The target is FAD assembly factor SdhE from Hydrogenovibrio.

Target sequence: MYQLLTPTWQILTEELQRKALANACRRGNAETEVLLKPYVSQLKNEDERILFARLLEQEDQALFEWMMDEMQAPDEFRELIRNIRRHYLQVEGSF

Starting nanobody, numbered sequentially along the chain: QVQLVESGGGLVQAGGSLRLSCAASGRIFSSAAMGWFRQAPGKEREFVAVVSGDGSTTDYAHSVKGRFTISRDNAKNTVYLQMNSLKPEDTAVYYCAVLAIIPGRGLRDYWGQGTQVTVSS

Modelled complex:
């Protein structure tokens, strides 16, 4: 988290950070966006938003592989990936 | 590859107004947050104003609230800073900034070259 922060990120309010993350989920890959974007509302504090931002720095192919099998994800992202998948299944299951 | 070009700076009397523009070119996504920072001689760069990618949410440094207004025109990839009721302490080089999260490259700030604003008493 420490070295990935920028001066602009550091001055954003919580609402502005969430909007930046939600917009960054639009990557030209509908499958990735559908999985990632709904989770932004679940990020409770800045540390979680920073970890999510670091996830968004990754290439689409890697993210897709990790969403299919969380054991392929680097250790730092594995729990986050698991939570994103669980949230997606809950949202889809409620309708 | 991102280029930011500021314009609209200059010399103005206290109480006057200026409008700064920052035109963004290259692969700047319309959803990126954009803002302004400033740096007076001998001081650290400080935050001035920021606007969300869709233009709907803004924030301002306390020292400029009520006097400065940030806006953006996504069709032109341009952010504006309307500066009213200018004071000598607003004298600084004003920098446009864009925050982007780019797959494969990470969280990035892009900066313009700056435009000088000088407010005479």

All structures here are computed, and every statement about binding comes from a prediction rather than a measurement.

## Variant 1: G53V

G53V, in CDR2 of the nanobody, leaves predicted affinity about the same. The glycine only grazes target N23, while the valine packs against it. There is evidently room for a small branched side chain, but a nonpolar contact with a polar amide seems to add little. The starting design remains the template, the best design so far and the one on which the next variant is built.

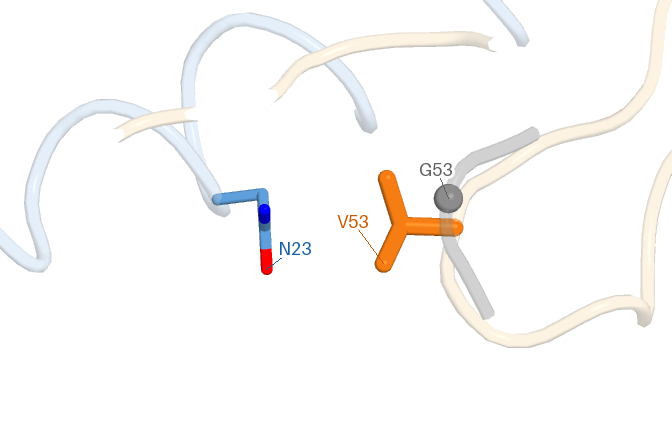
G53V beside target N23, with the old side chain in gray, the new one in orange and target residues in blue. Dashes in these pictures mark polar contacts in a single prediction; the discussion ignores those that don't recur across predictions.

## Variant 2: S31P, S52G, T57S, L99I

Together, S31P, S52G, T57S and L99I give a large predicted loss. In the template, binder S31 hydrogen bonds to target N23 through its backbone, S52 and T57 both meet target K19, and L99 rests on target T8 and W9. The variant cannot be placed on the target with confidence, so its contacts are unknown. Proline restricts the backbone and isoleucine moves a branch closer to it, but with all three CDRs altered, no single substitution can be blamed.

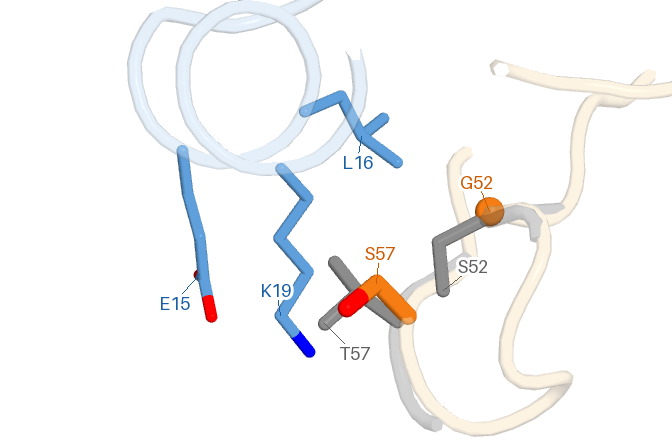
T57S and S52G near target E15, L16 and K19, with the variant laid onto the template's pose.

## Variant 3: T57G

The T57G variant ranks about level with the template. Binder T57, in CDR2, hydrogen bonds to target E15 and K19 and packs against both, as well as L16. Glycine only brushes L16 and K19. The salt bridge from binder D54 to target K19 also disappears, as does the contact of binder L107 with target L5. That so much can go with so little effect suggests these contacts contribute modestly, perhaps because exposed polar groups are nearly as well served by water. The template keeps T57.

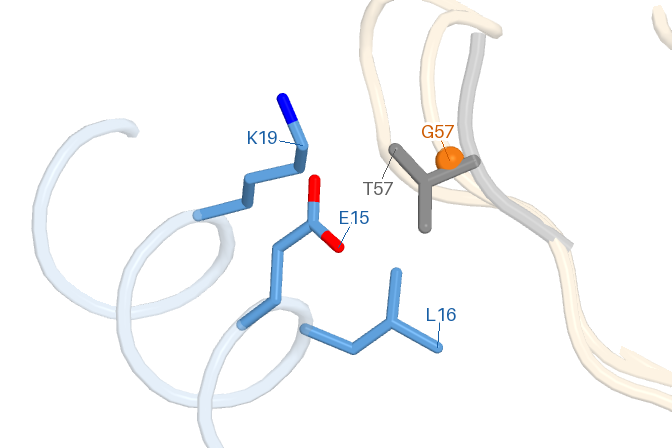
T57G with target E15, L16 and K19.

## Variant 4: S56R, L99R

With S56R and L99R, the nanobody is predicted to bind far worse. Binder S56 hydrogen bonds to target K19 in the template, and L99 packs against target T8 and W9. No reliable pose emerges for the variant. One arginine would bring positive charge near a lysine, and the other would put a long, charged side chain into a largely nonpolar contact. Either could plausibly account for the loss, and neither is kept.

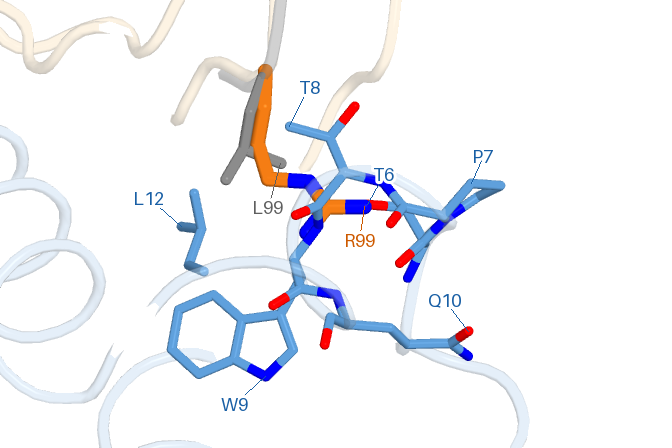
L99R among target T6, P7, T8, W9, Q10 and L12, with the variant superimposed on the template's pose.

## Variant 5: A97E, G104A, G106A, L107F

The CDR3 substitutions A97E, G104A, G106A and L107F rank far lower as a set. In the template, binder G104 and L107 use their backbones to hydrogen bond with target E57, and the L107 side chain lies against target L5, T6 and W9. Binder A97 and G106 make only marginal contact. The variant's binding mode is uncertain. Replacing the glycines may disfavor the loop shape that reaches the target, although the new charge or the rigid aromatic ring could equally be responsible.

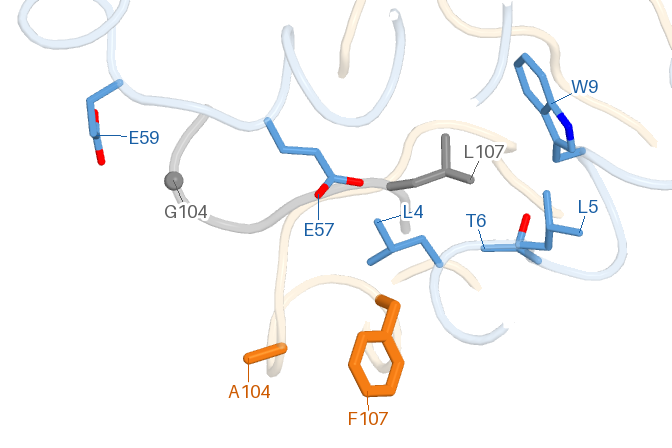
L107F and G104A near target L5, T6, W9 and E57, with the variant laid onto the template's pose.

## Variant 6: S31G, S56D

Pairing S31G with S56D increases predicted affinity. In CDR1, G31 gives up the serine's packing on target N23 but keeps the backbone hydrogen bond, and neighboring binder S30 gains its own backbone bond to N23. In CDR2, D56 loses the serine's hydrogen bond to target K19 and hardly contacts it.

Glycine may let CDR1 settle more comfortably against the target, and aspartate may attract the lysine from a distance, but this variant does not separate the two effects. It becomes the template.

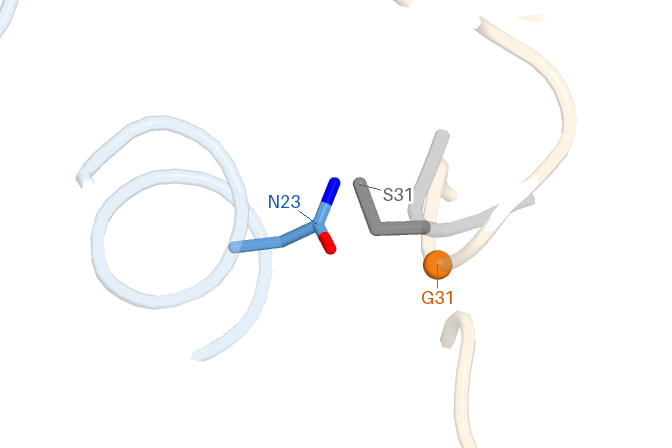
S31G beside target N23.

## Variant 7: L99T

L99T is predicted to bind worse. The CDR3 leucine reaches both T8 and W9 of the target, whereas the shorter, more polar threonine reaches only T8. Binder I101 picks up contacts with target A53 and E57, and binder S30 loses its bond to target N23. The likeliest cause is the missing nonpolar contact with the tryptophan, which the extra packing by I101 does not appear to replace. L99 stays.

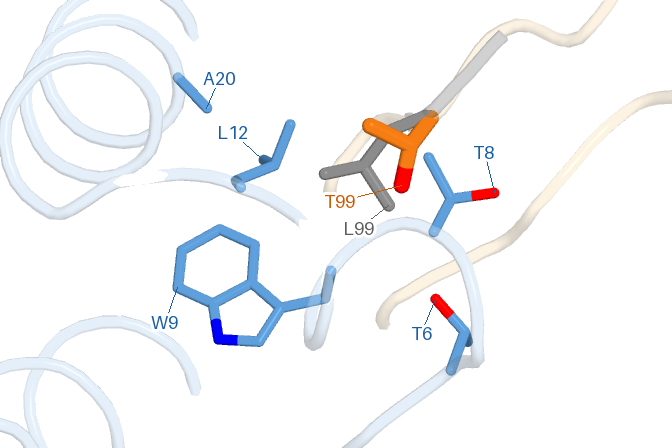
L99T with target T6, T8, W9, L12 and A20.

## Variant 8: D109V

D109V is predicted to destabilize the complex severely. Binder D109, near the end of CDR3, hydrogen bonds to target T6 and T8, including the T8 backbone, and packs against both. Valine retains only the packing on T8. Elsewhere, binder V50 loses contact with target I11, L99 with target W9, and S30 with target N23.

A carboxylate suits a site where hydroxyls and a backbone amide offer hydrogen bonds, which valine cannot accept. The wider losses suggest that the aspartate also holds the surrounding interface in register. The template is unchanged.

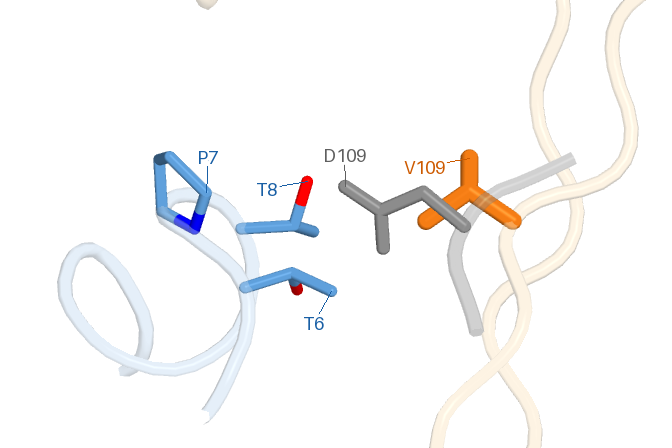
D109V against target T6, P7 and T8.

## Variant 9: T57K, P103E, R105W, D109H

Predicted affinity decreases sharply with T57K, P103E, R105W and D109H, and the model finds no dependable pose. The set replaces the binder threonine beside target K19, the proline that packs on target R27, an arginine with no steady target contact, and the aspartate bonded to target T6 and T8. Losing D109 is a reasonable suspect given variant 8, but a lysine next to target K19 or a reshaped CDR3 could also contribute. None of these is carried forward.

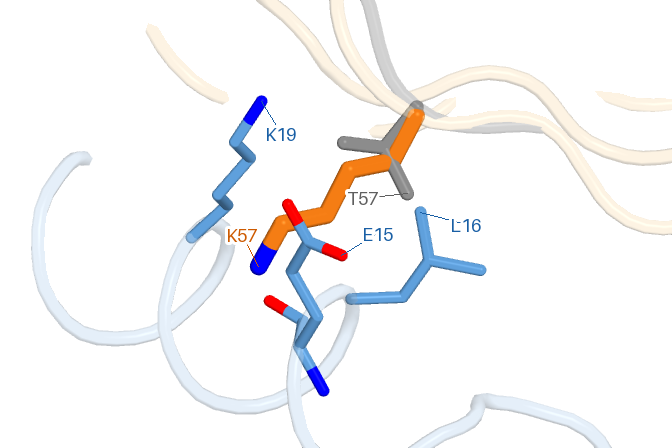
T57K near target E15, L16 and K19, with the variant overlaid on the template's pose.

## Variant 10: G31K, S52R

G31K with S52R ranks far below the template. Binder G31 contacts target N23 through its backbone, and the small S52 packs against target K19. The variant has no trustworthy pose to compare with these. Both new side chains are long and positively charged, so crowding and repulsion near the target lysine are plausible explanations. The smaller residues stay.

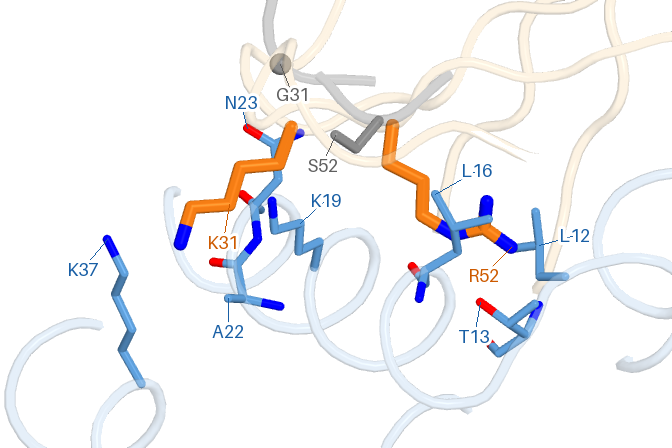
S52R and G31K near target L16, K19, N23 and K37, with the variant laid onto the template's pose.

## Variant 11: L107M

L107M gives a predicted gain. Like the leucine, the CDR3 methionine packs against target L5, T6 and W9 and makes a backbone hydrogen bond to target E57. Since the partners are the same, the contacts alone do not explain the improvement. An unbranched, flexible side chain may simply fit this nonpolar patch more closely. M107 joins G31 and D56 in the template.

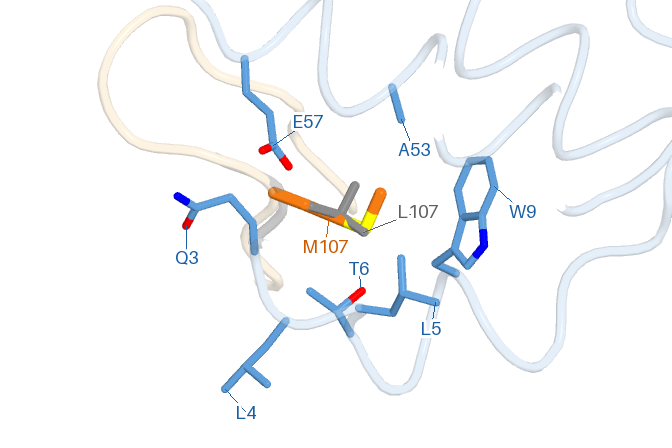
L107M among target Q3, L4, L5, T6, W9, A53 and E57.

## Variant 12: D54N, I101L, R108G, D109N

The combination of D54N, I101L, R108G and D109N is predicted to bind much worse. In the template, binder D54 forms a salt bridge with target K19, I101 packs against target A24 and L56, R108 skims target T6, and D109 bonds to target T6 and T8. The variant's position on the target is unresolved. Although most of these substitutions look conservative, they neutralize both aspartates, and an amide accepts hydrogen bonds less strongly than a carboxylate. That may matter especially at 109, but the effect is not isolated. The set is dropped.

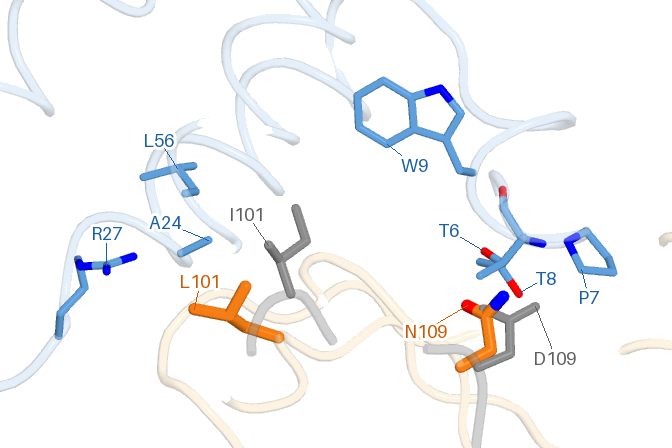
D109N and I101L near target T6, T8, W9, A24 and L56, with the variant superimposed on the template's pose.

## Variant 13: M107G

M107G brings a large predicted loss. The glycine still makes the backbone hydrogen bond to target E57, but the packing against target L5, T6 and W9 is gone. The backbone bond is therefore not enough, and the value of this position appears to lie in a side chain that covers the patch. Added loop flexibility may compound the loss. The template keeps its methionine.

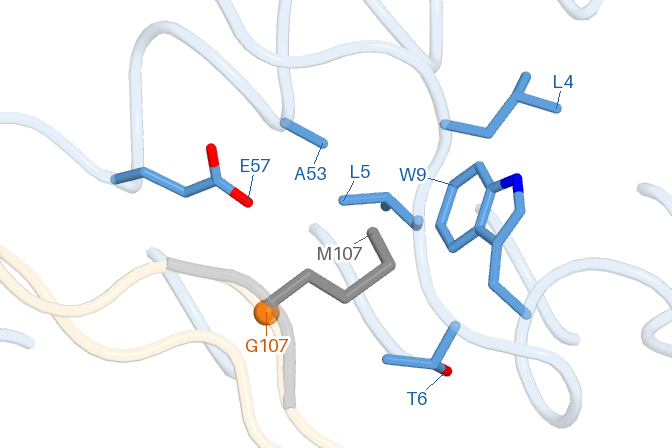
M107G with target L4, L5, T6, W9, A53 and E57.

## Variant 14: D54Y, G106N

D54Y and G106N together are predicted to destabilize the complex greatly. Binder Y54 hydrogen bonds to target R26 in place of the aspartate's salt bridge and packing with K19. Binder T57 also loses its bond to target K19, and S30 its bond to target N23. N106, like the glycine before it, scarcely touches target E57.

Variant 3 lost the same bonds to K19 without a clear penalty, so their absence is an incomplete explanation. The tyrosine's bulk or strain in CDR3 from replacing glycine may be involved. Neither substitution is kept.

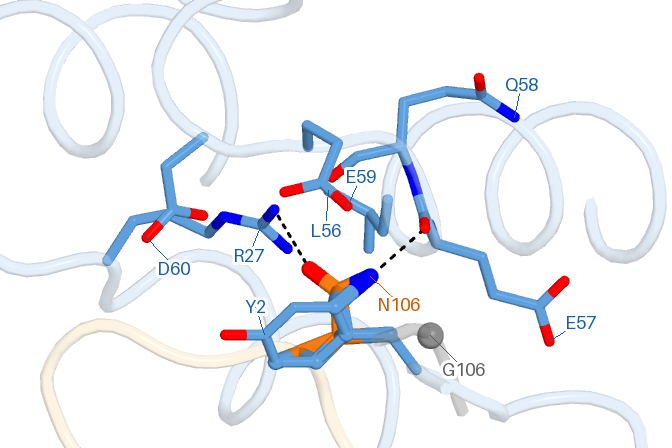
G106N near target R27, L56, E57, Q58, E59 and D60, with the template laid onto the variant's pose.

## Variant 15: M34A

M34A makes no appreciable difference to predicted affinity. Neither residue at this CDR1 position contacts the target steadily, and in nanobodies this side chain usually points into the core. The bond from binder S30 to target N23 disappears without evident cost, which suggests it is a minor part of the interface. The template retains M34.

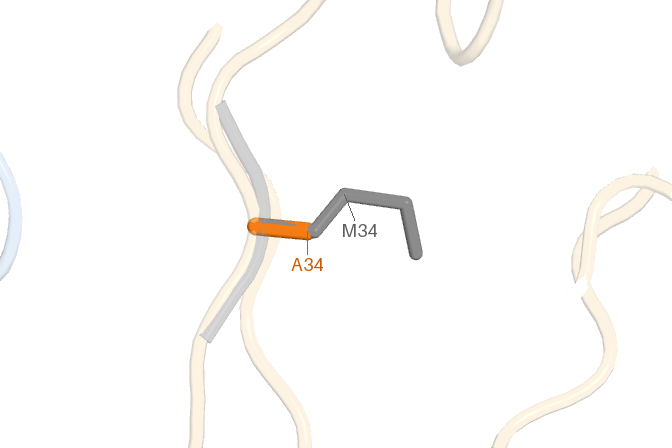
M34A, with no target residue close enough to be drawn.

## Variant 16: D59N

D59N ranks about the same as the template. Both CDR2 residues pack against target T13, and the asparagine, whose amide can donate a hydrogen bond, adds one to the backbone of target I11. The negative charge seems unnecessary here, while the new bond brings no clear benefit. D59 stays.

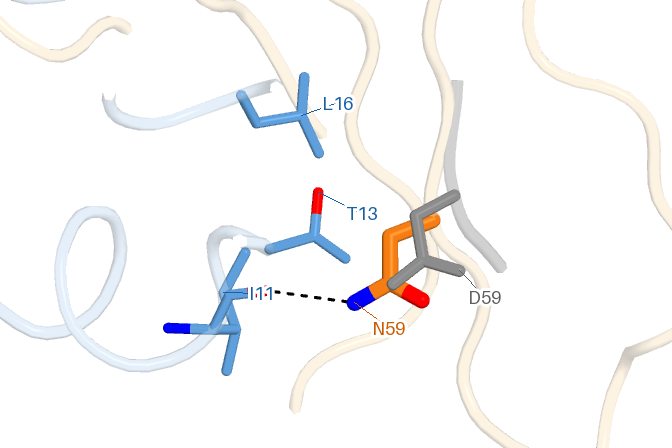
D59N with target I11, T13 and L16.

## Variant 17: A32N, A33V, M34A, R108L

With A32N, A33V, M34A and R108L, the design is predicted to bind better. Binder N32 hydrogen bonds to target N23, which the alanine only grazed, and V33 packs on target A20, where there was no steady contact. A34 remains away from the target, and L108 is as marginal to target T6 as the arginine was. Binder L99 gains packing on T6, while S30 loses its bond to target N23 and D54 loses its packing on target K19.

M34A was neutral alone, so the new CDR1 contacts are appealing explanations, though removing the charge at 108 could also help. All four substitutions enter the template.

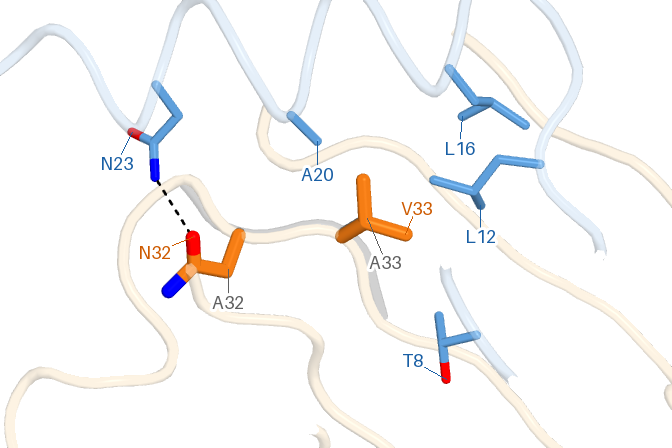
A33V and A32N with target T8, L12, L16, A20 and N23.

## Variant 18: N32E, D56S

N32E with D56S leaves the ranking essentially unchanged. Binder E32 loses the hydrogen bond to target N23, while the restored S56 regains the one to target K19. The effects may cancel, or both may be small. Either way, the bond from N32 does not look indispensable. The template stays as it is.

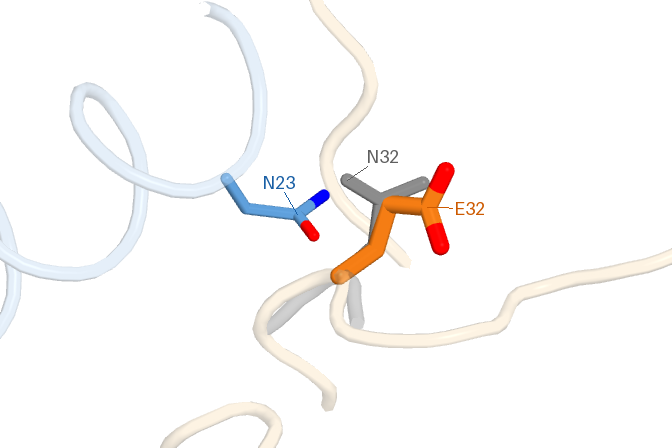
N32E beside target N23.

## The resulting design

The best design overall is variant 17, which carries S31G, A32N, A33V, M34A, S56D, L107M and R108L. It ranks far higher than the starting nanobody, and its interface is predicted with confidence.

Final sequence: QVQLVESGGGLVQAGGSLRLSCAASGRIFSGNVAGWFRQAPGKEREFVAVVSGDGDTTDYAHSVKGRFTISRDNAKNTVYLQMNSLKPEDTAVYYCAVLAIIPGRGMLDYWGQGTQVTVSS

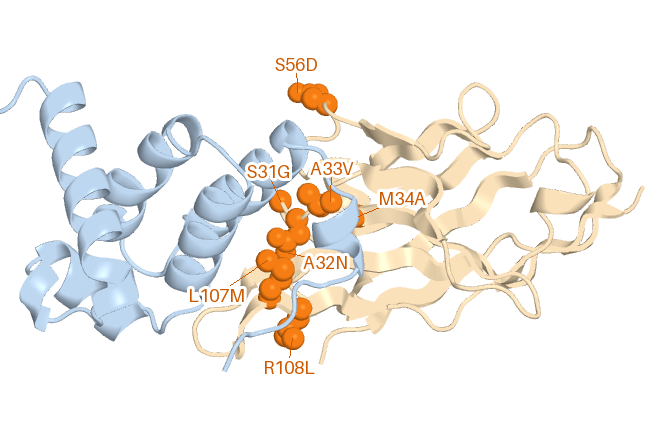
The whole final complex, with the target in pale blue, the binder in pale orange and the side chains that differ from the start as orange spheres.

## What the predictions favor

The clearest requirements lie where CDR3 meets target L5 through W9. The predictions favor aspartate at binder position 109 to bond with target T6 and T8, leucine at 99 to reach target W9, and a sizable nonpolar side chain at 107, with methionine ahead of leucine. Single substitutions that strip away these interactions all lower predicted affinity.

Around that core, binder F37, F47 and V50 cover target I11, W111 rests on target P7, I101 packs on target A24 and L56, and G104 bonds to the backbone of target E57. None of these is tested alone, so keeping them is a cautious default. In CDR1, the favored arrangement is G31 and N32 at target N23 with V33 against target A20, though each arrives with other substitutions.

CDR2 tolerates modest changes at 53, 57 and 59, and an extra contact there need not yield a predicted gain. Variants that put arginine or lysine near target K19, or replace binder G104 or G106, all rank far lower. These changes always come in combination, so the evidence against them is indirect, but the predictions favor small neutral or acidic residues around that lysine and intact glycines in CDR3.